# Mutating a minibinder against an extracytoplasmic function sigma factor

The target was an extracytoplasmic function alternative sigma factor from Alteromonadaceae, or possibly one domain of it.

Target sequence: MPKIRQFEQLLEVDKSRLYAYIHAFVGDPSAADDIFQETCLTLWQEFDKFELGTNFSKWANVIAYYRIENFRRSNKRYQLGLSEDFLNEFSHNISVFESNRDNWEQKWRHLEHCRSLLSAPLKEVYQSFYLESLTAKQIATNTGRSVHAIRKVIHKIRTQLLACVNKKQQEASS

Starting minibinder: MSERIRRLLSRLFEVYRRFDGPESLQEVFADVYETADPSEREALRALFRYFRGRARRTGGSPREVFLLFAILN

Folding the sequences together gives this model.
């Protein structure tokens, strides 16, 4: 397999995490996008040094760390606020939290499926609260209901989605 | 394994799950931020941006991304 295709496959799996990682530590979105692109170019340029079969995400984090750190130093307000150890701790805990069992896209499909099973009244509140980012107070005003009633619906949505998503994960495991 | 990030995530999800608590992602983070030390505050800002970055790549809203994280913990 050509080296470029090996690289593209590894990057495609990891780039959503790498993108989020860089944006976590670079506040300006435009600068973060530039750093992401520069990091990807560096990963390609250094790919001959990457040992196939080892952890690509960990290797990519090392390269991203130096790009992030250089940017933060140049912008003075981030002198030495975050260490490499902290950035590795952050990445590790997020990786454990996101689980290796299912990839992020599969977990997202579980949520989408479970969302589709909500009753029509629950879907309306879900749309307003989660997708349109309205507050419970705004939804209450828009629907002529009390804020307390809307909060009860939001709680019911969370409870139903929790049960459904956990069931889908168990089915995927067995 | 360091417990600092995991503890902050647990505090965020605990606040998020309160029946009568803050509702927006910004309000949940602000609630935890008020009692956080400077190191924790920097971590919280990074977590907030991480969730937004994840949402952008997933095609979901930041609230949905945070909901999924909260459900799984």
């Amino acid at each position: 397999m050509p080296k470029i295709r090996q690289f593209e496959q590894l990057l495609e799996v990891d780039k959503s995490r790498l993108y989020a990682y860089i944006h976590a530590f670079v506040g300006d979105p435009s600068a973060a996008d530039d750093i992401f692109q520069e990091t990807c170019l560096t990963l390609w340029q250094e790919f001959d040094k990457f040992e196939l079969g080892t952890n690509f995400s960990k290797w990519a984090n090392v390269i991203a760390y130096y790009r992030i750190e250089n940017f933060r130093r140049s912008n003075k307000r981030y002198q030495l606020g975050l260490s490499e150890d902290f950035l590795n701790e952050f990445s590790h805990n997020i990786s454990v939290f996101e689980s290796n069992r299912d990839n992020w896209e599969q977990k997202w499909r579980h949520l989408e499926h479970c969302r589709s099973l909500l009753s029509a009244p629950l879907k309306e509140v879900y749309q307003s609260f989660y997708l349109e980012s309205l507050t419970a107070k705004q939804i209450a005003t828009n629907t002529g209901r009390s804020v307390h009633a809307i909060r009860k619906v939001i709680h019911k949505i969370r409870t139903q989605l929790l049960a459904c998503v956990n069931k889908k994960q168990q089915e995927a495991s067995s | 394994m360091s417990e600092r990030i995991r503890r902050l995530l647990s505090r965020l999800f605990e606040v998020y799950r309160r029946f009568d608590g803050p509702e927006s992602l910004q309000e949940v983070f602000a609630d935890v931020y008020e009692t956080a030390d400077p190191s924790e505050r920097e971590a919280l800002r990074a977590l907030f941006r991480y969730f937004r970055g994840r949402a952008r790549r997933t095609g979901g809203s930041p609230r949905e991304v945070f909901l999924l994280f909260a459900i799984l913990n």

Nothing was measured in a lab: every structure and every effect on binding below is a model's prediction.

## Round 1: L68→H

With L68→H, the predicted interface was far worse than that of the starting design, which remained the template, meaning the best design so far. L68, on binder helix 4, had nestled against the target's W104, K107, W108 and L111. With histidine there, the binder could not be placed reliably. A polar ring probably suited this largely hydrophobic patch poorly.

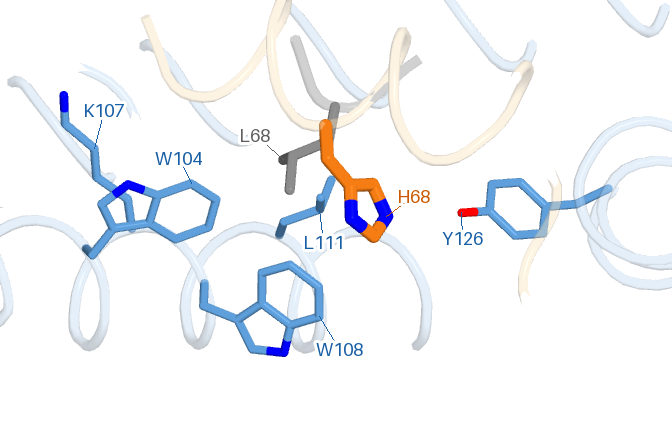
L68→H, with the old side chain in gray, the new one in orange, and target residues including W104, W108 and L111 in blue. Only one of the repeated predictions is pictured each time, with dashes for its possible hydrogen bonds; a bond that most other predictions lack is treated as absent in the text.

## Round 2: S2→E

Predicted affinity came out lower after S2→E, so the template stayed. On helix 1, serine had hydrogen-bonded to the target's E89, whereas glutamate lay against target H92 and N93. The lost bond, or repulsion between the two glutamates, may explain the drop.

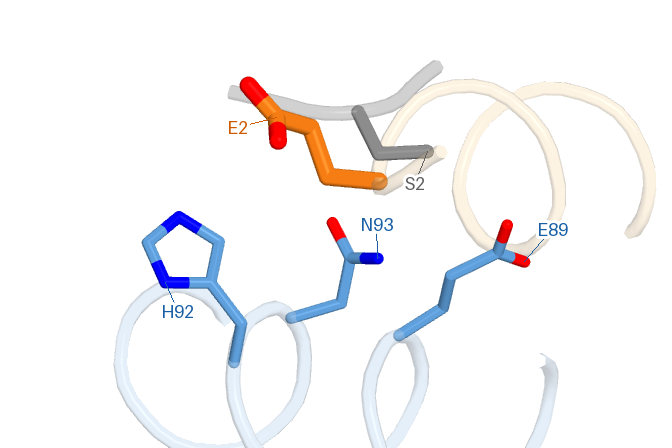
S2→E beside target E89, H92 and N93.

## Round 3: G60→R

G60→R was predicted to favor complex formation and entered the template. In the loop before helix 4, glycine had only grazed the target's W108. Arginine rested against that ring and formed a salt bridge with target E112. Its long stem and positive tip seemed well matched to an aromatic residue beside an acid.

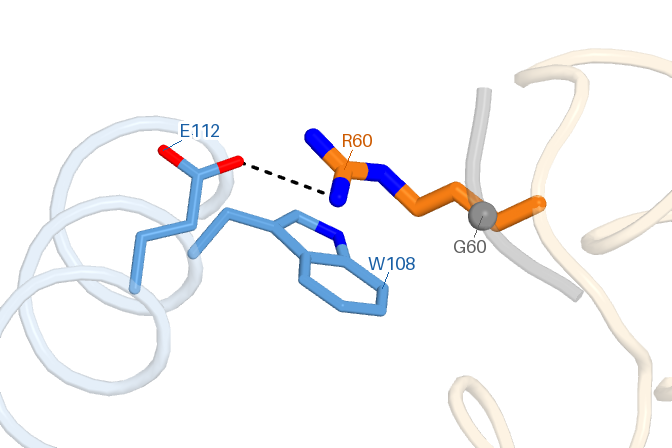
G60→R with target W108 and E112.

## Round 4: R49→N

The modelled interface with R49→N was about as good as the template's, and arginine stayed. From helix 3, it had touched the target's A24 and hydrogen-bonded to its backbone. Asparagine touched target H23 and A24 and made a backbone hydrogen bond with H23, apparently an even trade.

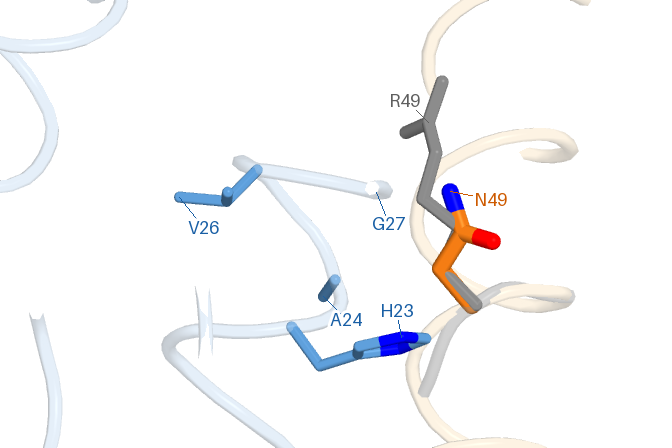
R49→N near target H23, A24, V26 and G27.

## Round 5: F69→H

Computed affinity fell with F69→H, which was dropped. On helix 4, phenylalanine had contacted the target's F97, E98 and W104. Histidine gained a hydrogen bond to E98 but let go of F97, suggesting that hydrophobic contact was worth more here.

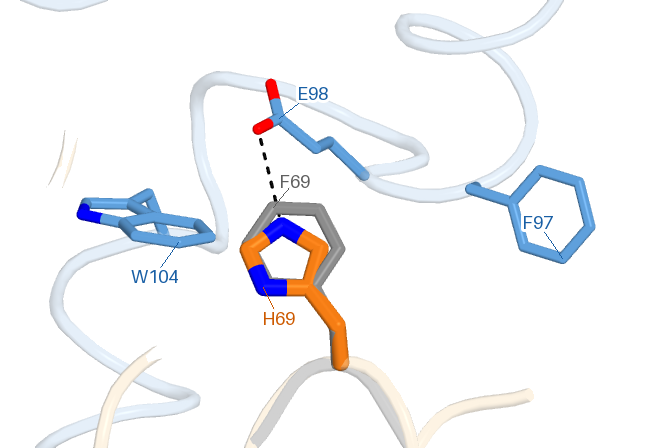
F69→H among target F97, E98 and W104.

## Round 6: F13→H

F13→H was predicted to disfavor complex formation strongly and was discarded. This helix 1 phenylalanine had also leaned on target F97, while histidine found no lasting partner. Other contacts vanished too, including binder Y50's with target F90, so the ring may have helped hold the binder's helices in position.

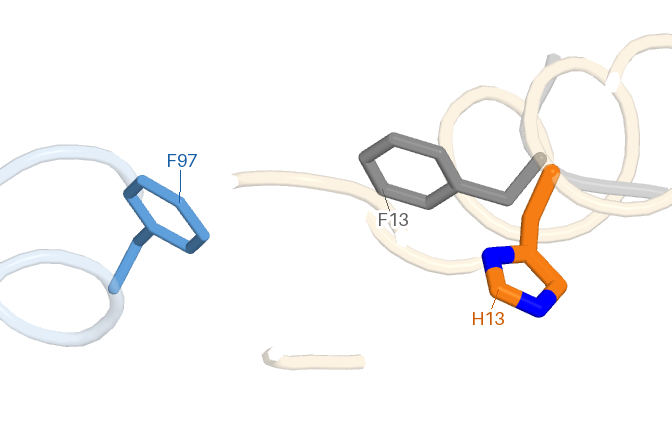
F13→H with target F97.

## Round 7: L72→Y

The predicted interface with L72→Y was better than the template's, and the mutation was kept. At the end of helix 4, leucine had touched the target's K107 and Q169. Tyrosine retained both, reached target V165, hydrogen-bonded to D102 and H110, and made a backbone hydrogen bond with N100. Either its larger surface or its hydroxyl could have helped at this partly polar site.

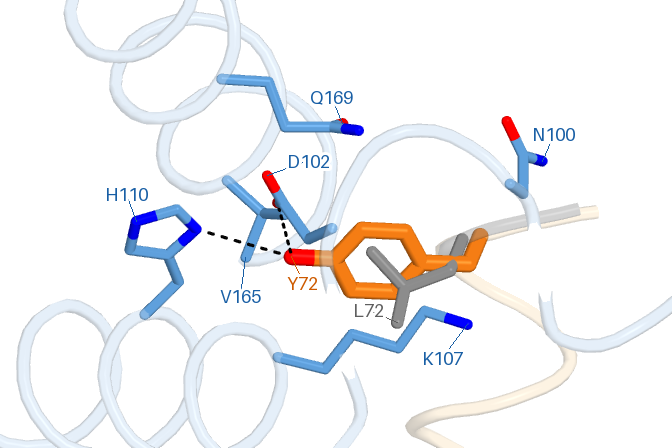
L72→Y among target N100, D102, K107, H110, V165 and Q169.

## Round 8: R4→L, R63→D and N73→Q

Expected affinity was essentially unchanged after R4→L, R63→D and N73→Q, and the trio was set aside. On helix 1, leucine gave up R4's salt bridge to target E89. On helix 4, aspartate stayed against target F129 and Y130 but lost R63's hydrogen bonds to the target backbone. The terminal glutamine touched target F97, as asparagine had. New contacts elsewhere, such as binder P22's with target R158, may have compensated.

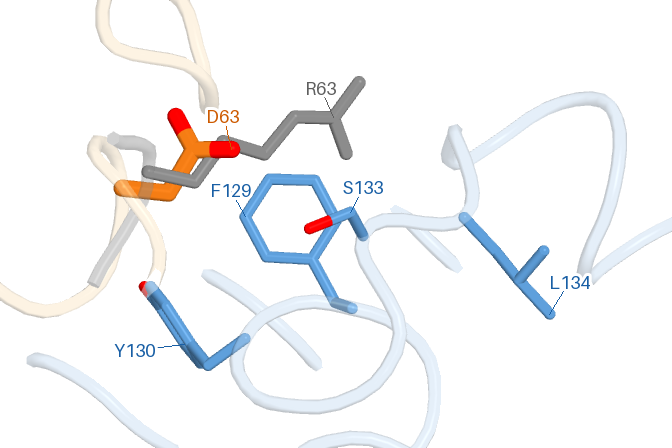
R63→D beside target F129, Y130, S133 and L134.

## Round 9: R49→V

In the model, R49→V disfavored complex formation, so arginine stayed again. It had hydrogen-bonded to the backbone of target H23 and A24, where valine made no stable contact. Since asparagine had been tolerated, the position seemed to need a residue that could engage this stretch, with or without a positive charge.

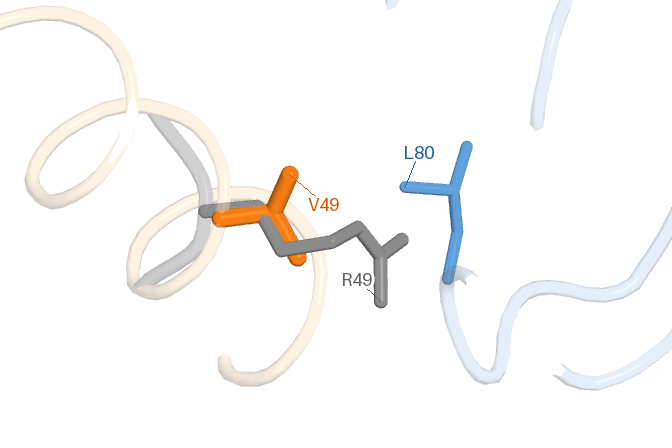
R49→V near target L80, with the old binder laid onto the new pose.

## Round 10: R18→K

With R18→K, the computed interface roughly matched the template's, and the mutation was not adopted. Both side chains at this loop position merely brushed the target's R158, so exchanging one positive residue for another probably had little to disturb.

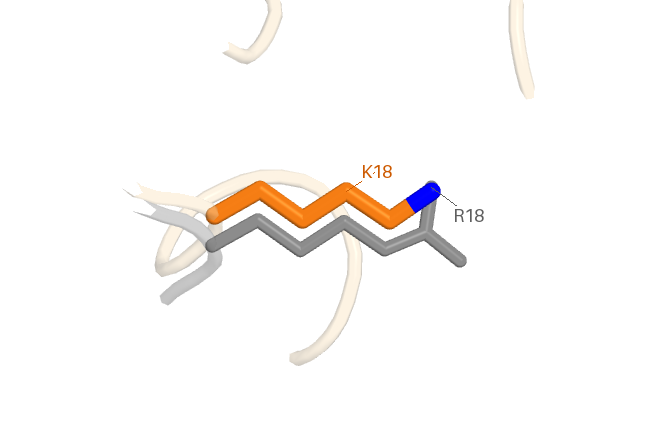
R18→K, with no target residue close enough to draw.

## Round 11: A46→Q

Predicted affinity was lower following A46→Q, and the template kept alanine. That helix 3 residue had sat against the target's A24, F25 and F90. Glutamine held the first two and reached L82 and F86, but lost F90. Its polar amide was probably a poor match for such oily surroundings.

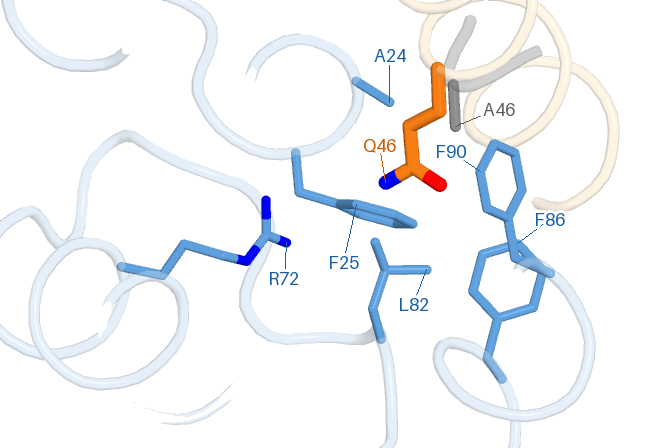
A46→Q among target A24, F25, L82, F86 and F90.

## Round 12: R56→Y

R56→Y was predicted to leave complex formation largely unaffected and was not kept. On helix 3, arginine had formed a hydrogen bond with target Y19 and a salt bridge with target D33. Tyrosine touched both and hydrogen-bonded to D33, apparently serving the same partners about equally well.

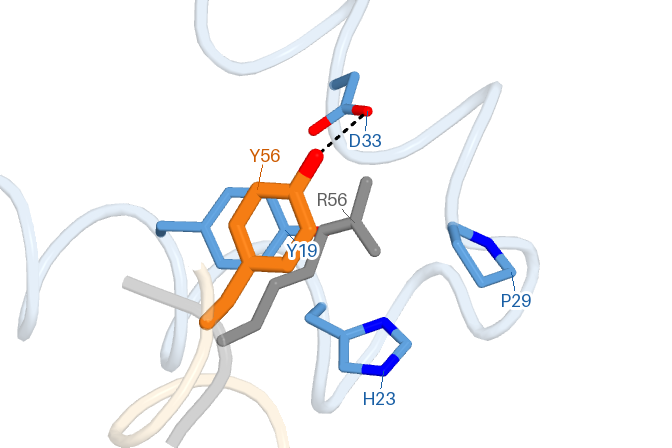
R56→Y with target Y19, H23, P29 and D33.

## Round 13: G53→M

The modelled interface with G53→M was about level with the template's, so glycine remained on helix 3. It had scarcely reached the target's Y19 and A20, whereas methionine lay against both and against H23. The contacts did not explain why this brought no gain.

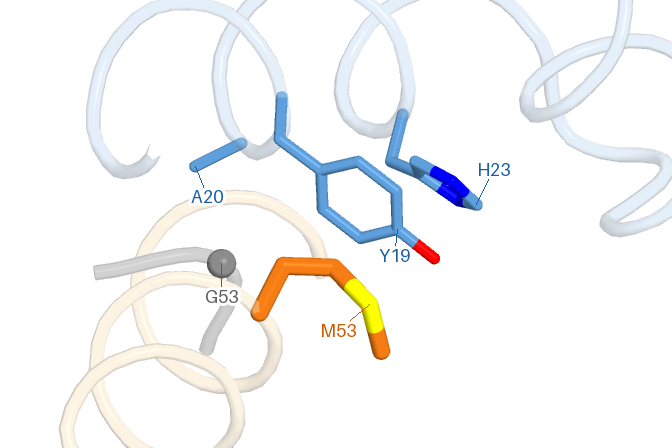
G53→M beside target Y19, A20 and H23.

## Round 14: E23→A, R60→K and I71→V

Computed affinity was far lower after E23→A, R60→K and I71→V, and all were discarded. At loop position 23, alanine lost glutamate's salt bridge to target R151 and its hydrogen bond to the backbone of target A136. Lysine preserved R60's contacts with target W108 and E112. On helix 4, the shorter valine kept target L162 and V165 but lost L161. Positions 23 and 71 were thus the likelier causes, though neither was tested alone.

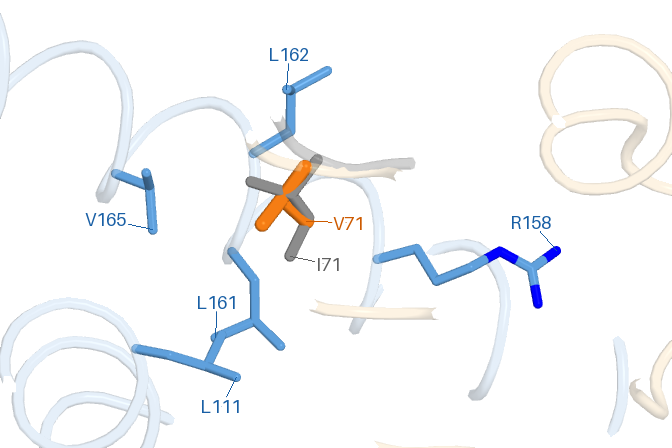
I71→V near target L161, L162 and V165.

## Round 15: Y72→F

Y72→F had little predicted effect on complex formation, and tyrosine stayed. Phenylalanine lost the hydrogen bonds to target D102 and H110 but lay against K107, H110, V165 and Q169. This suggested that the ring, more than the hydroxyl, had supplied the gain in round 7.

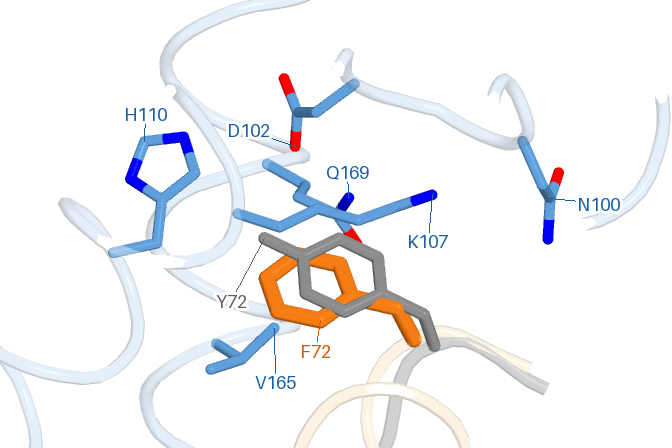
Y72→F with target D102, K107, H110, V165 and Q169.

## Round 16: Y72→N

The predicted interface with Y72→N was worse than the template's, and the mutation was dropped. Asparagine replaced tyrosine's broad set of contacts with just a hydrogen bond to target Q169. A small polar side chain apparently could not stand in for the aromatic surface.

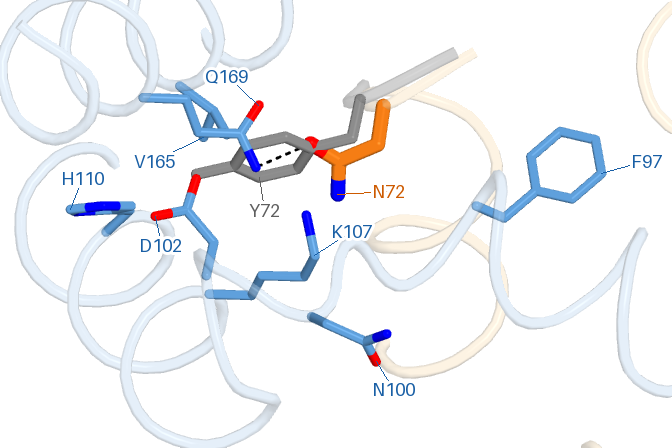
Y72→N near target K107, H110, V165 and Q169.

## Round 17: E23→V, A46→F and R63→D

Predicted affinity rose with E23→V, A46→F and R63→D, and all three joined the template. V23 gave up the salt bridge but lay against target F129, R151, I154 and H155, providing packing that alanine had not. F46 kept A46's contacts with target A24, F25 and F90 and added L82, F86 and F97, plausibly suiting this hydrophobic cluster better than glutamine had. D63 again touched target F129 and Y130 without arginine's hydrogen bonds. Because the mutations came together, none could be credited individually.

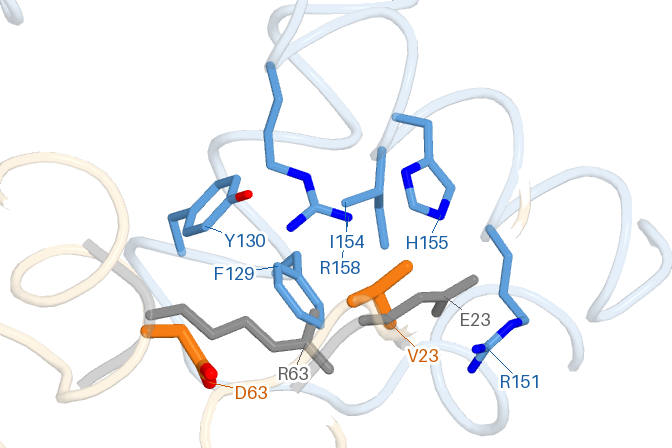
E23→V and R63→D with target F129, Y130, R151, I154 and H155, the old binder laid onto the new pose.

## The final design

The best design carried E23→V, A46→F, G60→R, R63→D and L72→Y. It was predicted to bind far better than the starting design, with a confidently modelled interface.

Final sequence: MSERIRRLLSRLFEVYRRFDGPVSLQEVFADVYETADPSEREALRFLFRYFRGRARRTGRSPDEVFLLFAIYN

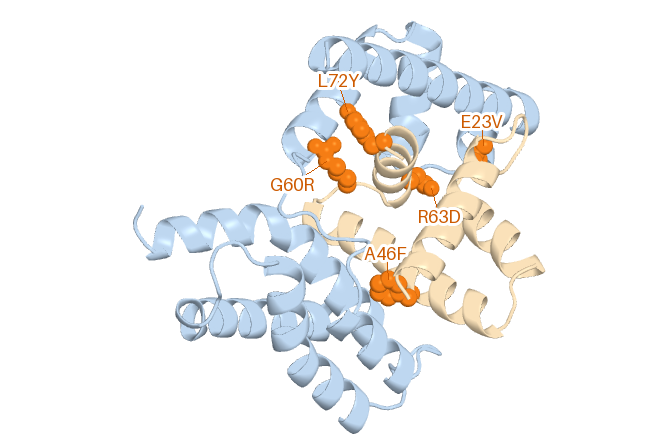
The final complex, with the target in pale blue, the binder in pale orange and the mutated side chains as orange spheres.

## What this target wants from a binder

The predictions favored a hydrophobic face on binder helix 4: leucine at 68 against target W104, W108 and L111, phenylalanine at 69 against W104, and tyrosine or phenylalanine at 72 near K107 and V165. Isoleucine at 71 extended that face to target L161. Phenylalanine was also preferred over histidine at binder position 13, although it made no steady target contact in the final model.

Polar residues were favored where they had partners: arginine at 60 beside target W108 and E112, arginine or asparagine at 49 by target H23 and A24, and arginine or tyrosine at 56 by target Y19 and D33. Valine at 23, phenylalanine at 46 and aspartate at 63 were supported only as a set.

The predictions argued against histidine at binder positions 13, 68 and 69, glutamine at 46, asparagine at 72, valine at 49, and glutamate at 2 near target E89. Shortening 23 and 71 alongside R60→K also fared badly. Extra contact alone, as with methionine at 53, did not ensure a gain, and the most consistent predicted penalty came from replacing a hydrophobic contact with a polar side chain.